Client: This site on Paenibacillus ubiquitin mixes greasy side chains with acidic ones across a strand and a helix. How does a nanobody cover the first kind while satisfying the second?

The target is: MPTALTTFQFKGNGAKVIDLELSLSLTAGQCLELLKQASWLPDDWEFKCEVSSTGEAWAELGLEVLLADVIQGDGSIIRILPY

The starting nanobody is: EVQLVESGGGVVQPGGSLRLSCAASGFTYSSGSMYWYRQAAGIERELIASINSDGSTNYVDSVKGRFTISRDNSENTMYLQMNSLRAEDTGLYYCARAEPIKTKSGWVEGAFIRYWGQGTLVTVSS

Structure prediction before any mutation:
Amino acid sequence: MPTALTTFQFKGNGAKVIDLELSLSLTAGQCLELLKQASWLPDDWEFKCEVSSTGEAWAELGLEVLLADVIQGDGSIIRILPY
Amino acid sequence: EVQLVESGGGVVQPGGSLRLSCAASGFTYSSGSMYWYRQAAGIERELIASINSDGSTNYVDSVKGRFTISRDNSENTMYLQMNSLRAEDTGLYYCARAEPIKTKSGWVEGAFIRYWGQGTLVTVSS
Repeated sequence: MPTALTTFQFKGNGAKVIDLELSLSLTAGQCLELLKQASWLPDDWEFKCEVSSTGEAWAELGLEVLLADVIQGDGSIIRILPY
Repeated sequence: EVQLVESGGGVVQPGGSLRLSCAASGFTYSSGSMYWYRQAAGIERELIASINSDGSTNYVDSVKGRFTISRDNSENTMYLQMNSLRAEDTGLYYCARAEPIKTKSGWVEGAFIRYWGQGTLVTVSS
């Protein structure tokens, strides 16, 4: 299974960034759940995601979407926005 | 907090040698894999060498036989011995460490946090 280094940006209070090497067979929602279980995200909030290859143009990223469908290699950025 | 600090970079003539060090601290998983990357001006950071928890090593072809990665388990320090340096080896050298993600139910397989140092500059010029 291919992997990619992907940057996750949390845009809530205490904005923060983490670089992860993850399988592209994961969905965006599975990535959020992993980050909640690792205590990097609050586990009692709902979030939405956006993805960018450049950090300048952002597309909505549904939580059911496989990373493989939106990420082609290292360097993609997913930002996580609280509802 | 995982911290990685590189040292040992400098200016050297072609054919020369340098030894880079990466001091790692703050990690919670004692056997994480470690890596050396380099970045030349205008190109993407490239992986050049890795050392796994079991001590096995991997190298890209361009450095095989010239560079040696090693780790001192007693001091949490990784090294890159660079011999027969060439102008094309010029760049900013980063160490990196992959650490498995720890959750409430334990360590996750197949998913890793990648930590990076700030880099040490190597210049090979005649």

Consultant: It works mainly through its CDR3 loop. All structures and binding effects here are computed, not measured. Numbering is sequential along each chain, not by an antibody scheme.

Client: Trial 1 is R114Y. Binder Arg114 touches target Leu5, pairs backbones with Asp19 and salt-bridges Glu21. Does the swap compromise recognition?

Consultant: No, predicted recognition improves greatly, and this becomes the parent sequence for later swaps. Tyr114 keeps the Leu5 and Asp19 contacts, and both packs against and hydrogen-bonds to Glu21, which apparently outweighs the salt bridge.

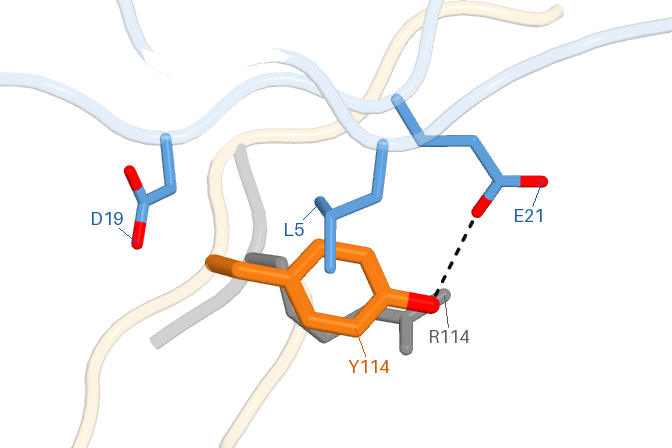
R114Y, with the old side chain gray, the new one orange, and target Leu5, Asp19 and Glu21 blue. In every panel, a dashed line is a polar contact in that particular model; a bond that most other predictions lack is treated as absent in the text.

Client: Binder Ile113 rests on target Ile18 and Leu20. Gain, loss or no change from I113L?

Consultant: A large predicted loss. The variant has no reliable docked position, so contacts cannot explain why.

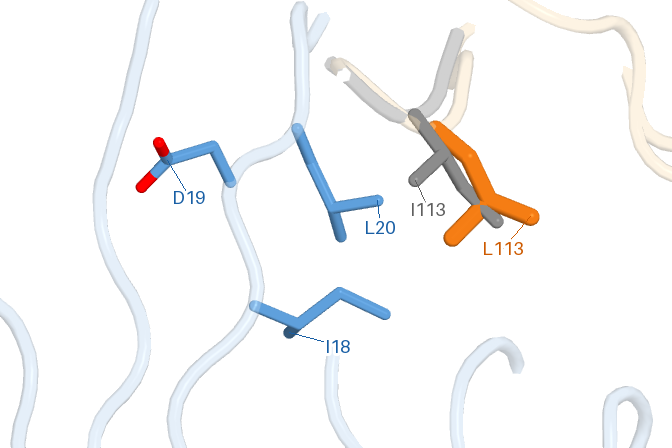
I113L beside target Ile18, Asp19 and Leu20.

Client: Binder Ala98 makes no lasting contact. Is A98R tighter or looser than the parent sequence?

Consultant: Tighter, as modelled, and it is kept. Arg98 salt-bridges target Glu21, probably replacing the charge pairing given up earlier, though binder Trp116 leaves target Leu5.

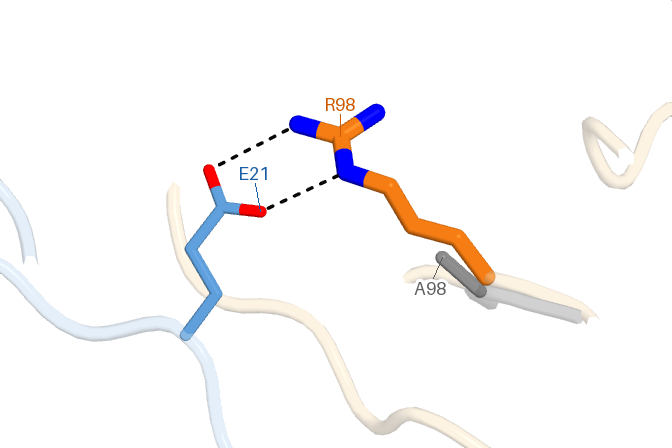
A98R beside target Glu21.

Client: Trial 4 combines S105N, F112Y and I113R. Binder Ser105 has no stable partner, Phe112 touches target Glu21 and bonds to its backbone, and Ile113 covers Ile18 and Leu20. Is recognition compromised?

Consultant: No, predicted recognition improves, and all three join the parent sequence. Each position's contacts stay the same, so this trial alone neither explains the gain nor credits one swap.

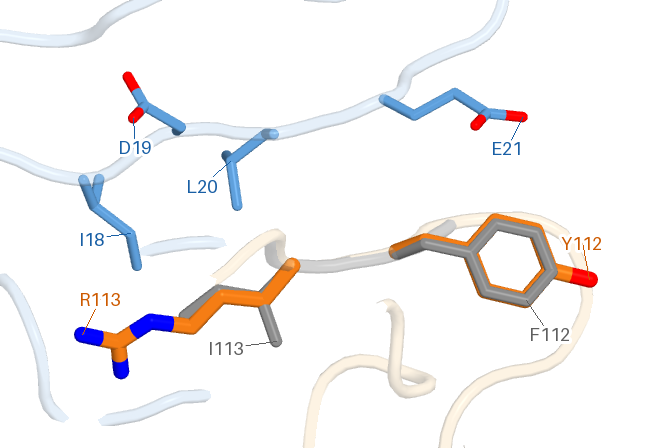
F112Y and I113R beside target Ile18, Asp19, Leu20 and Glu21.

Client: Binder Lys104 leans on target Gln37, bonds to its backbone and salt-bridges Asp43. Gain, loss or no change from K104R?

Consultant: Essentially no predicted change, so lysine stays. Arginine keeps those contacts and adds a hydrogen bond to the target's Lys36 backbone. Either positive side chain seems adequate.

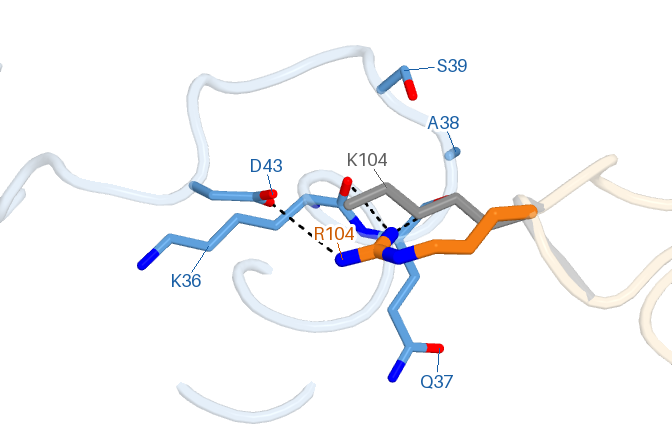
K104R beside target Lys36, Gln37 and Asp43.

Client: Binder Tyr114 engages target Leu5, Asp19 and Glu21. Is Y114H tighter or looser?

Consultant: Far looser, by prediction. Histidine still meets Leu5 and Asp19 but loses both the packing and the hydrogen bond with Glu21, probably because it is shorter.

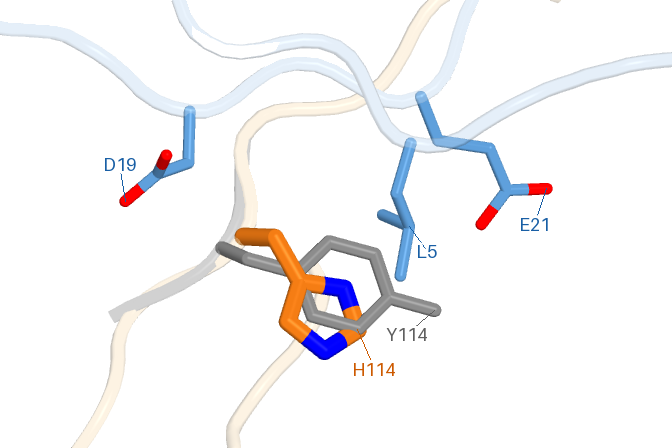
Y114H beside target Leu5, Asp19 and Glu21.

Client: Binder Arg113 lies across target Ile18 and Leu20. Does reverting it with R113I compromise recognition?

Consultant: Yes, predicted recognition suffers badly. Isoleucine touches the same pair, but the binder shifts and its Lys104 loses the salt bridge to target Asp43. This isolates arginine's value, which may lie in letting the whole loop seat properly.

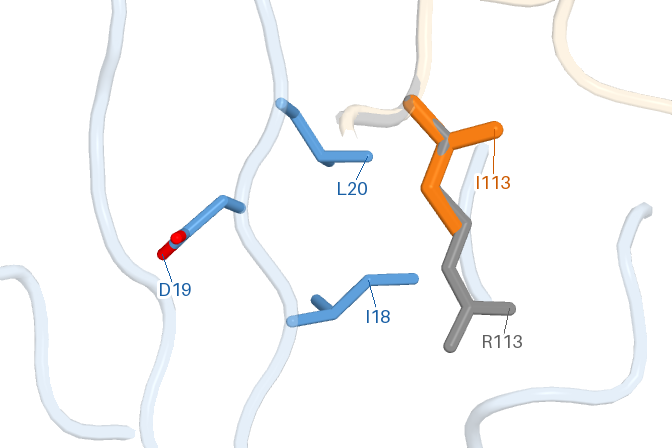
R113I beside target Ile18, Asp19 and Leu20.

Client: Binder Ile101 sits against target Leu20 and Leu34. Gain, loss or no change from I101F?

Consultant: No appreciable computed change, so isoleucine stays. Phenylalanine trades Leu34 for Ala38, while binder Val108 picks up Leu34 and binder Asn105 hydrogen-bonds to target Gln37. The exchanges seem to cancel.

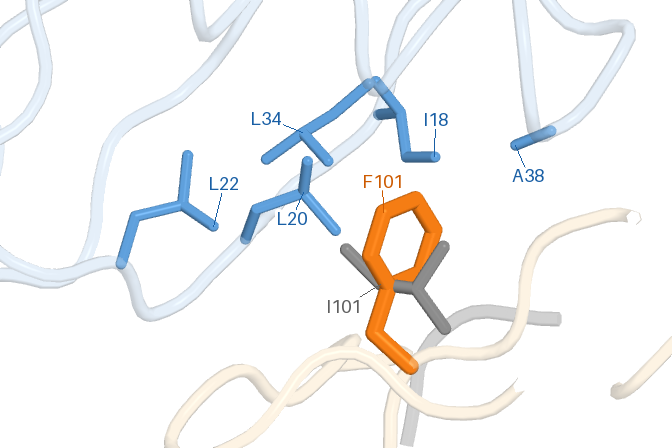
I101F beside target Leu20, Leu34 and Ala38.

Client: Trial 9 combines I101L, Y112V and R113I. The old residues touch target Leu20 and Leu34, Glu21, and Ile18 and Leu20, respectively. Tighter or looser?

Consultant: Looser, as modelled. Leu101 touches Ala38 instead, Val112 keeps only its backbone bond, and binder Arg98 loses its salt bridge. Ile113 retains its neighbours, but that swap was harmful alone and may contribute.

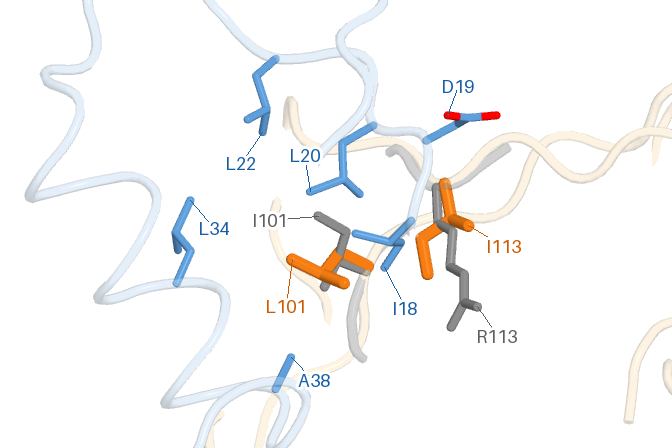
I101L and R113I beside target Ile18, Leu20, Leu34 and Ala38.

Client: Trial 10 brings R98S, T103V and R113Y. Binder Arg98 pairs with target Glu21, Thr103 touches Gln37 and Ala38, and Arg113 covers Ile18 and Leu20. Is recognition compromised?

Consultant: Yes, predicted recognition weakens. Val103 and Tyr113 keep those partners, but Ser98 only grazes Glu21. Despite new contacts elsewhere, binder Ile101 loses its packing and Lys104 its backbone bond. The missing salt bridge is one plausible cause among several.

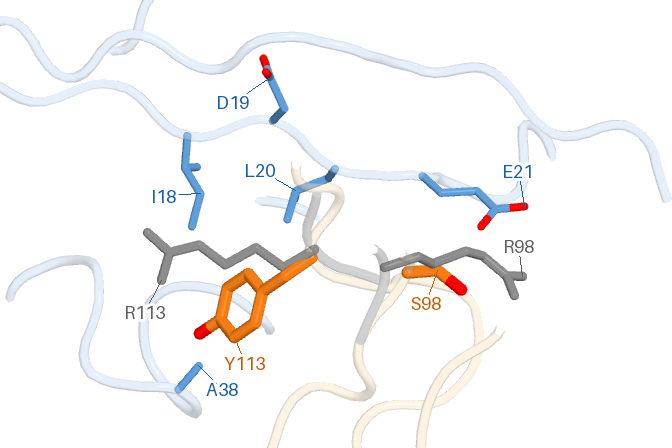
R113Y and R98S beside target Ile18, Leu20 and Glu21.

Client: Binder Gly110 just brushes target Glu21. Gain, loss or no change from G110R?

Consultant: A large predicted loss, with no dependable bound arrangement. The loop may need glycine's small size or flexibility, though no contacts confirm that.

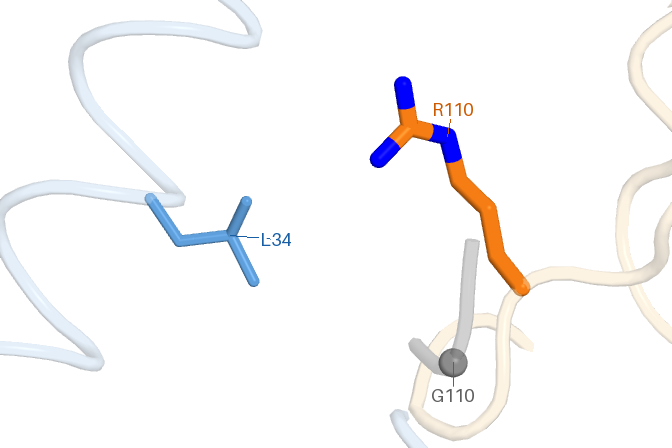
G110R overlaid on the parent sequence's pose, beside target Leu34.

Client: Trial 12 combines T103G, K104A and Y112H. Binder Thr103 meets target Gln37 and Ala38, Lys104 holds Gln37 and Asp43, and Tyr112 lies on Glu21. Tighter or looser?

Consultant: Looser, by prediction. Gly103 hardly reaches the helix, Ala104 and His112 keep only backbone bonds, and binder Ile101 disengages. Lost side-chain contact probably matters, but the swaps cannot be separated.

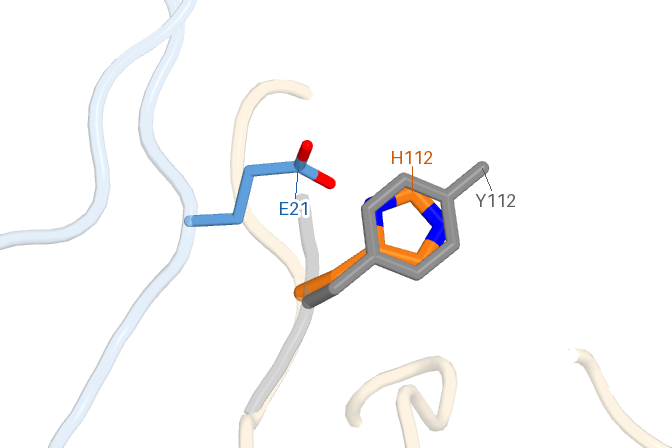
Y112H beside target Glu21.

Client: Does T103F, where the binder's threonine rests on target Gln37 and Ala38, compromise recognition?

Consultant: Yes, severely in the prediction. Phenylalanine keeps both and adds target Leu34, so the contacts do not explain it. The ring may be too bulky against the helix.

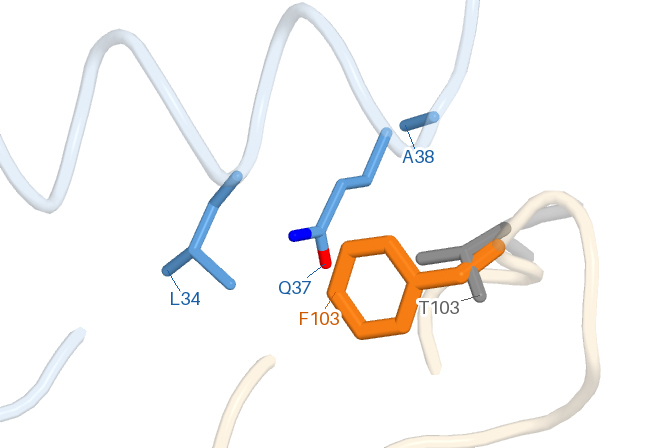
T103F beside target Leu34, Gln37 and Ala38.

Client: Back to binder Tyr114, on target Leu5, Asp19 and Glu21. Gain, loss or no change from Y114N?

Consultant: A large computed loss. Asparagine keeps Leu5 and Asp19 and bonds to Glu21's backbone, but neither it nor binder Tyr112 packs against Glu21. Binder Trp116 also loses a hydrogen bond to Asp19. Polarity without tyrosine's reach seems insufficient.

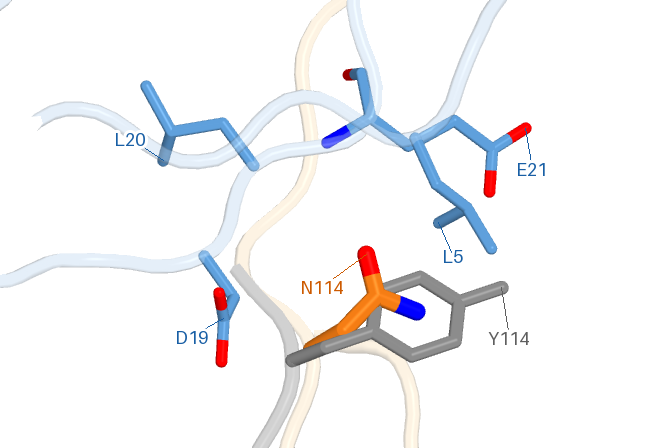
Y114N beside target Leu5, Asp19 and Glu21.

Client: Trial 15 joins I101V, K104Y and R113I. Binder Ile101 touches target Leu20 and Leu34, Lys104 holds Gln37 and Asp43, and Arg113 covers Ile18 and Leu20. Tighter or looser?

Consultant: Looser, as modelled. Val101 gives up Leu20, Tyr104 cannot salt-bridge Asp43, and Ile113 keeps both partners. R113I alone could account for the decline.

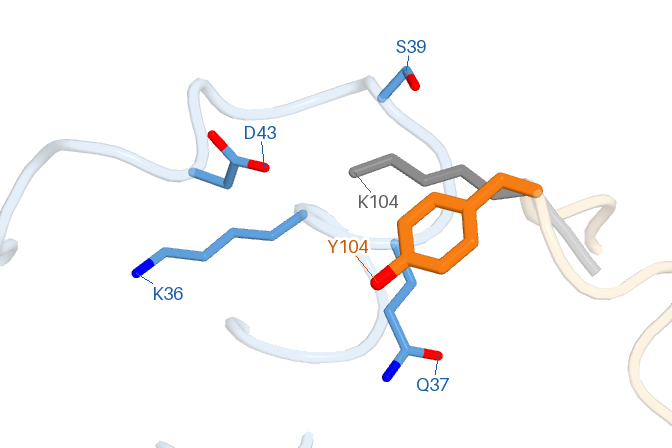
K104Y beside target Lys36, Gln37 and Asp43.

Client: Trial 16 has K102P, K104R and Y114F. Binder Lys102 skims target Ala38, Lys104 holds Gln37 and Asp43, and Tyr114 engages Leu5, Asp19 and Glu21. Is recognition compromised?

Consultant: Yes, predicted recognition falls. Pro102 remains peripheral, Arg104 again adds target Lys36, and Phe114 leaves Glu21 to pack against Leu5, Asp19 and Leu20. K104R was neutral alone, so suspicion falls on the missing hydroxyl or the rigid proline.

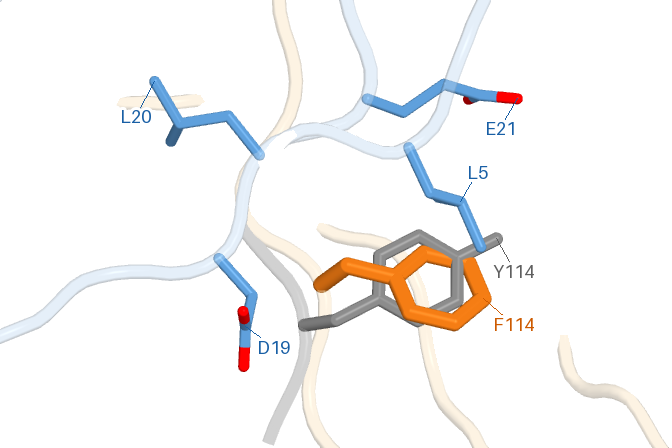
Y114F beside target Leu5, Asp19, Leu20 and Glu21.

Client: Binder Tyr112 lies against target Glu21 and bonds to its backbone. Gain, loss or no change from Y112R?

Consultant: A predicted loss. Arginine keeps the backbone bond but forms no salt bridge, while binder Tyr114 loses its Glu21 hydrogen bond and Ile101 its packing. A large ring here probably helps organize the loop.

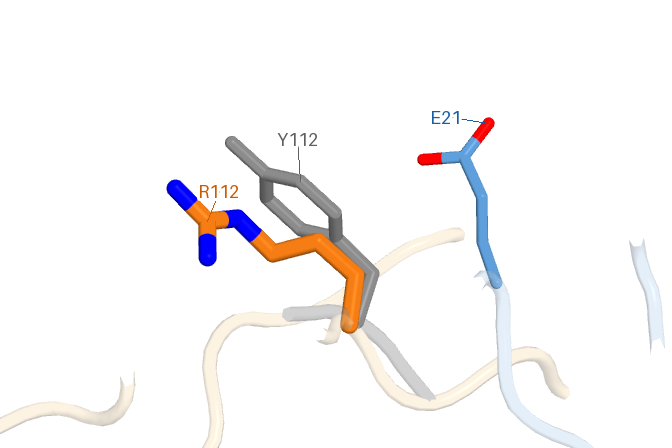
Y112R beside target Glu21.

Client: Which design comes out best?

Consultant: The one from trial 4, carrying A98R, S105N, F112Y, I113R and R114Y. It is predicted to bind far better than the start, with a confidently modelled interface.

Its sequence is: EVQLVESGGGVVQPGGSLRLSCAASGFTYSSGSMYWYRQAAGIERELIASINSDGSTNYVDSVKGRFTISRDNSENTMYLQMNSLRAEDTGLYYCARREPIKTKNGWVEGAYRYYWGQGTLVTVSS

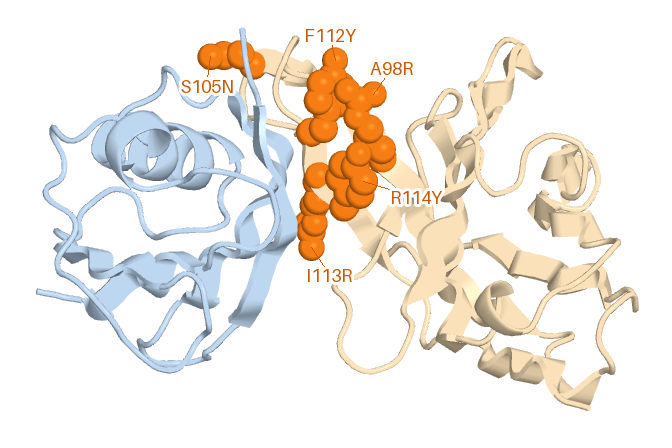
The whole complex, with the target pale blue, the binder pale orange and the side chains changed from the start as orange spheres.

Client: What does this target want from a binder?

Consultant: The predictions favor backbone pairing with the strand at target Asp19 and Glu21, with three binder side chains gathered around Glu21. Arg98 supplies charge, tyrosine or phenylalanine at 112 supplies packing, and Tyr114 supplies both packing and a hydrogen bond. At binder position 113 they favor arginine, even over the target's greasy Ile18 and Leu20.

Toward the helix, they favor isoleucine or phenylalanine at binder position 101, a compact residue such as threonine at 103, and lysine or arginine at 104 facing target Asp43. They argue against replacing the binder's Tyr114 with something shorter, and against phenylalanine at 103, arginine at 110 or 112, and leucine or isoleucine at 113.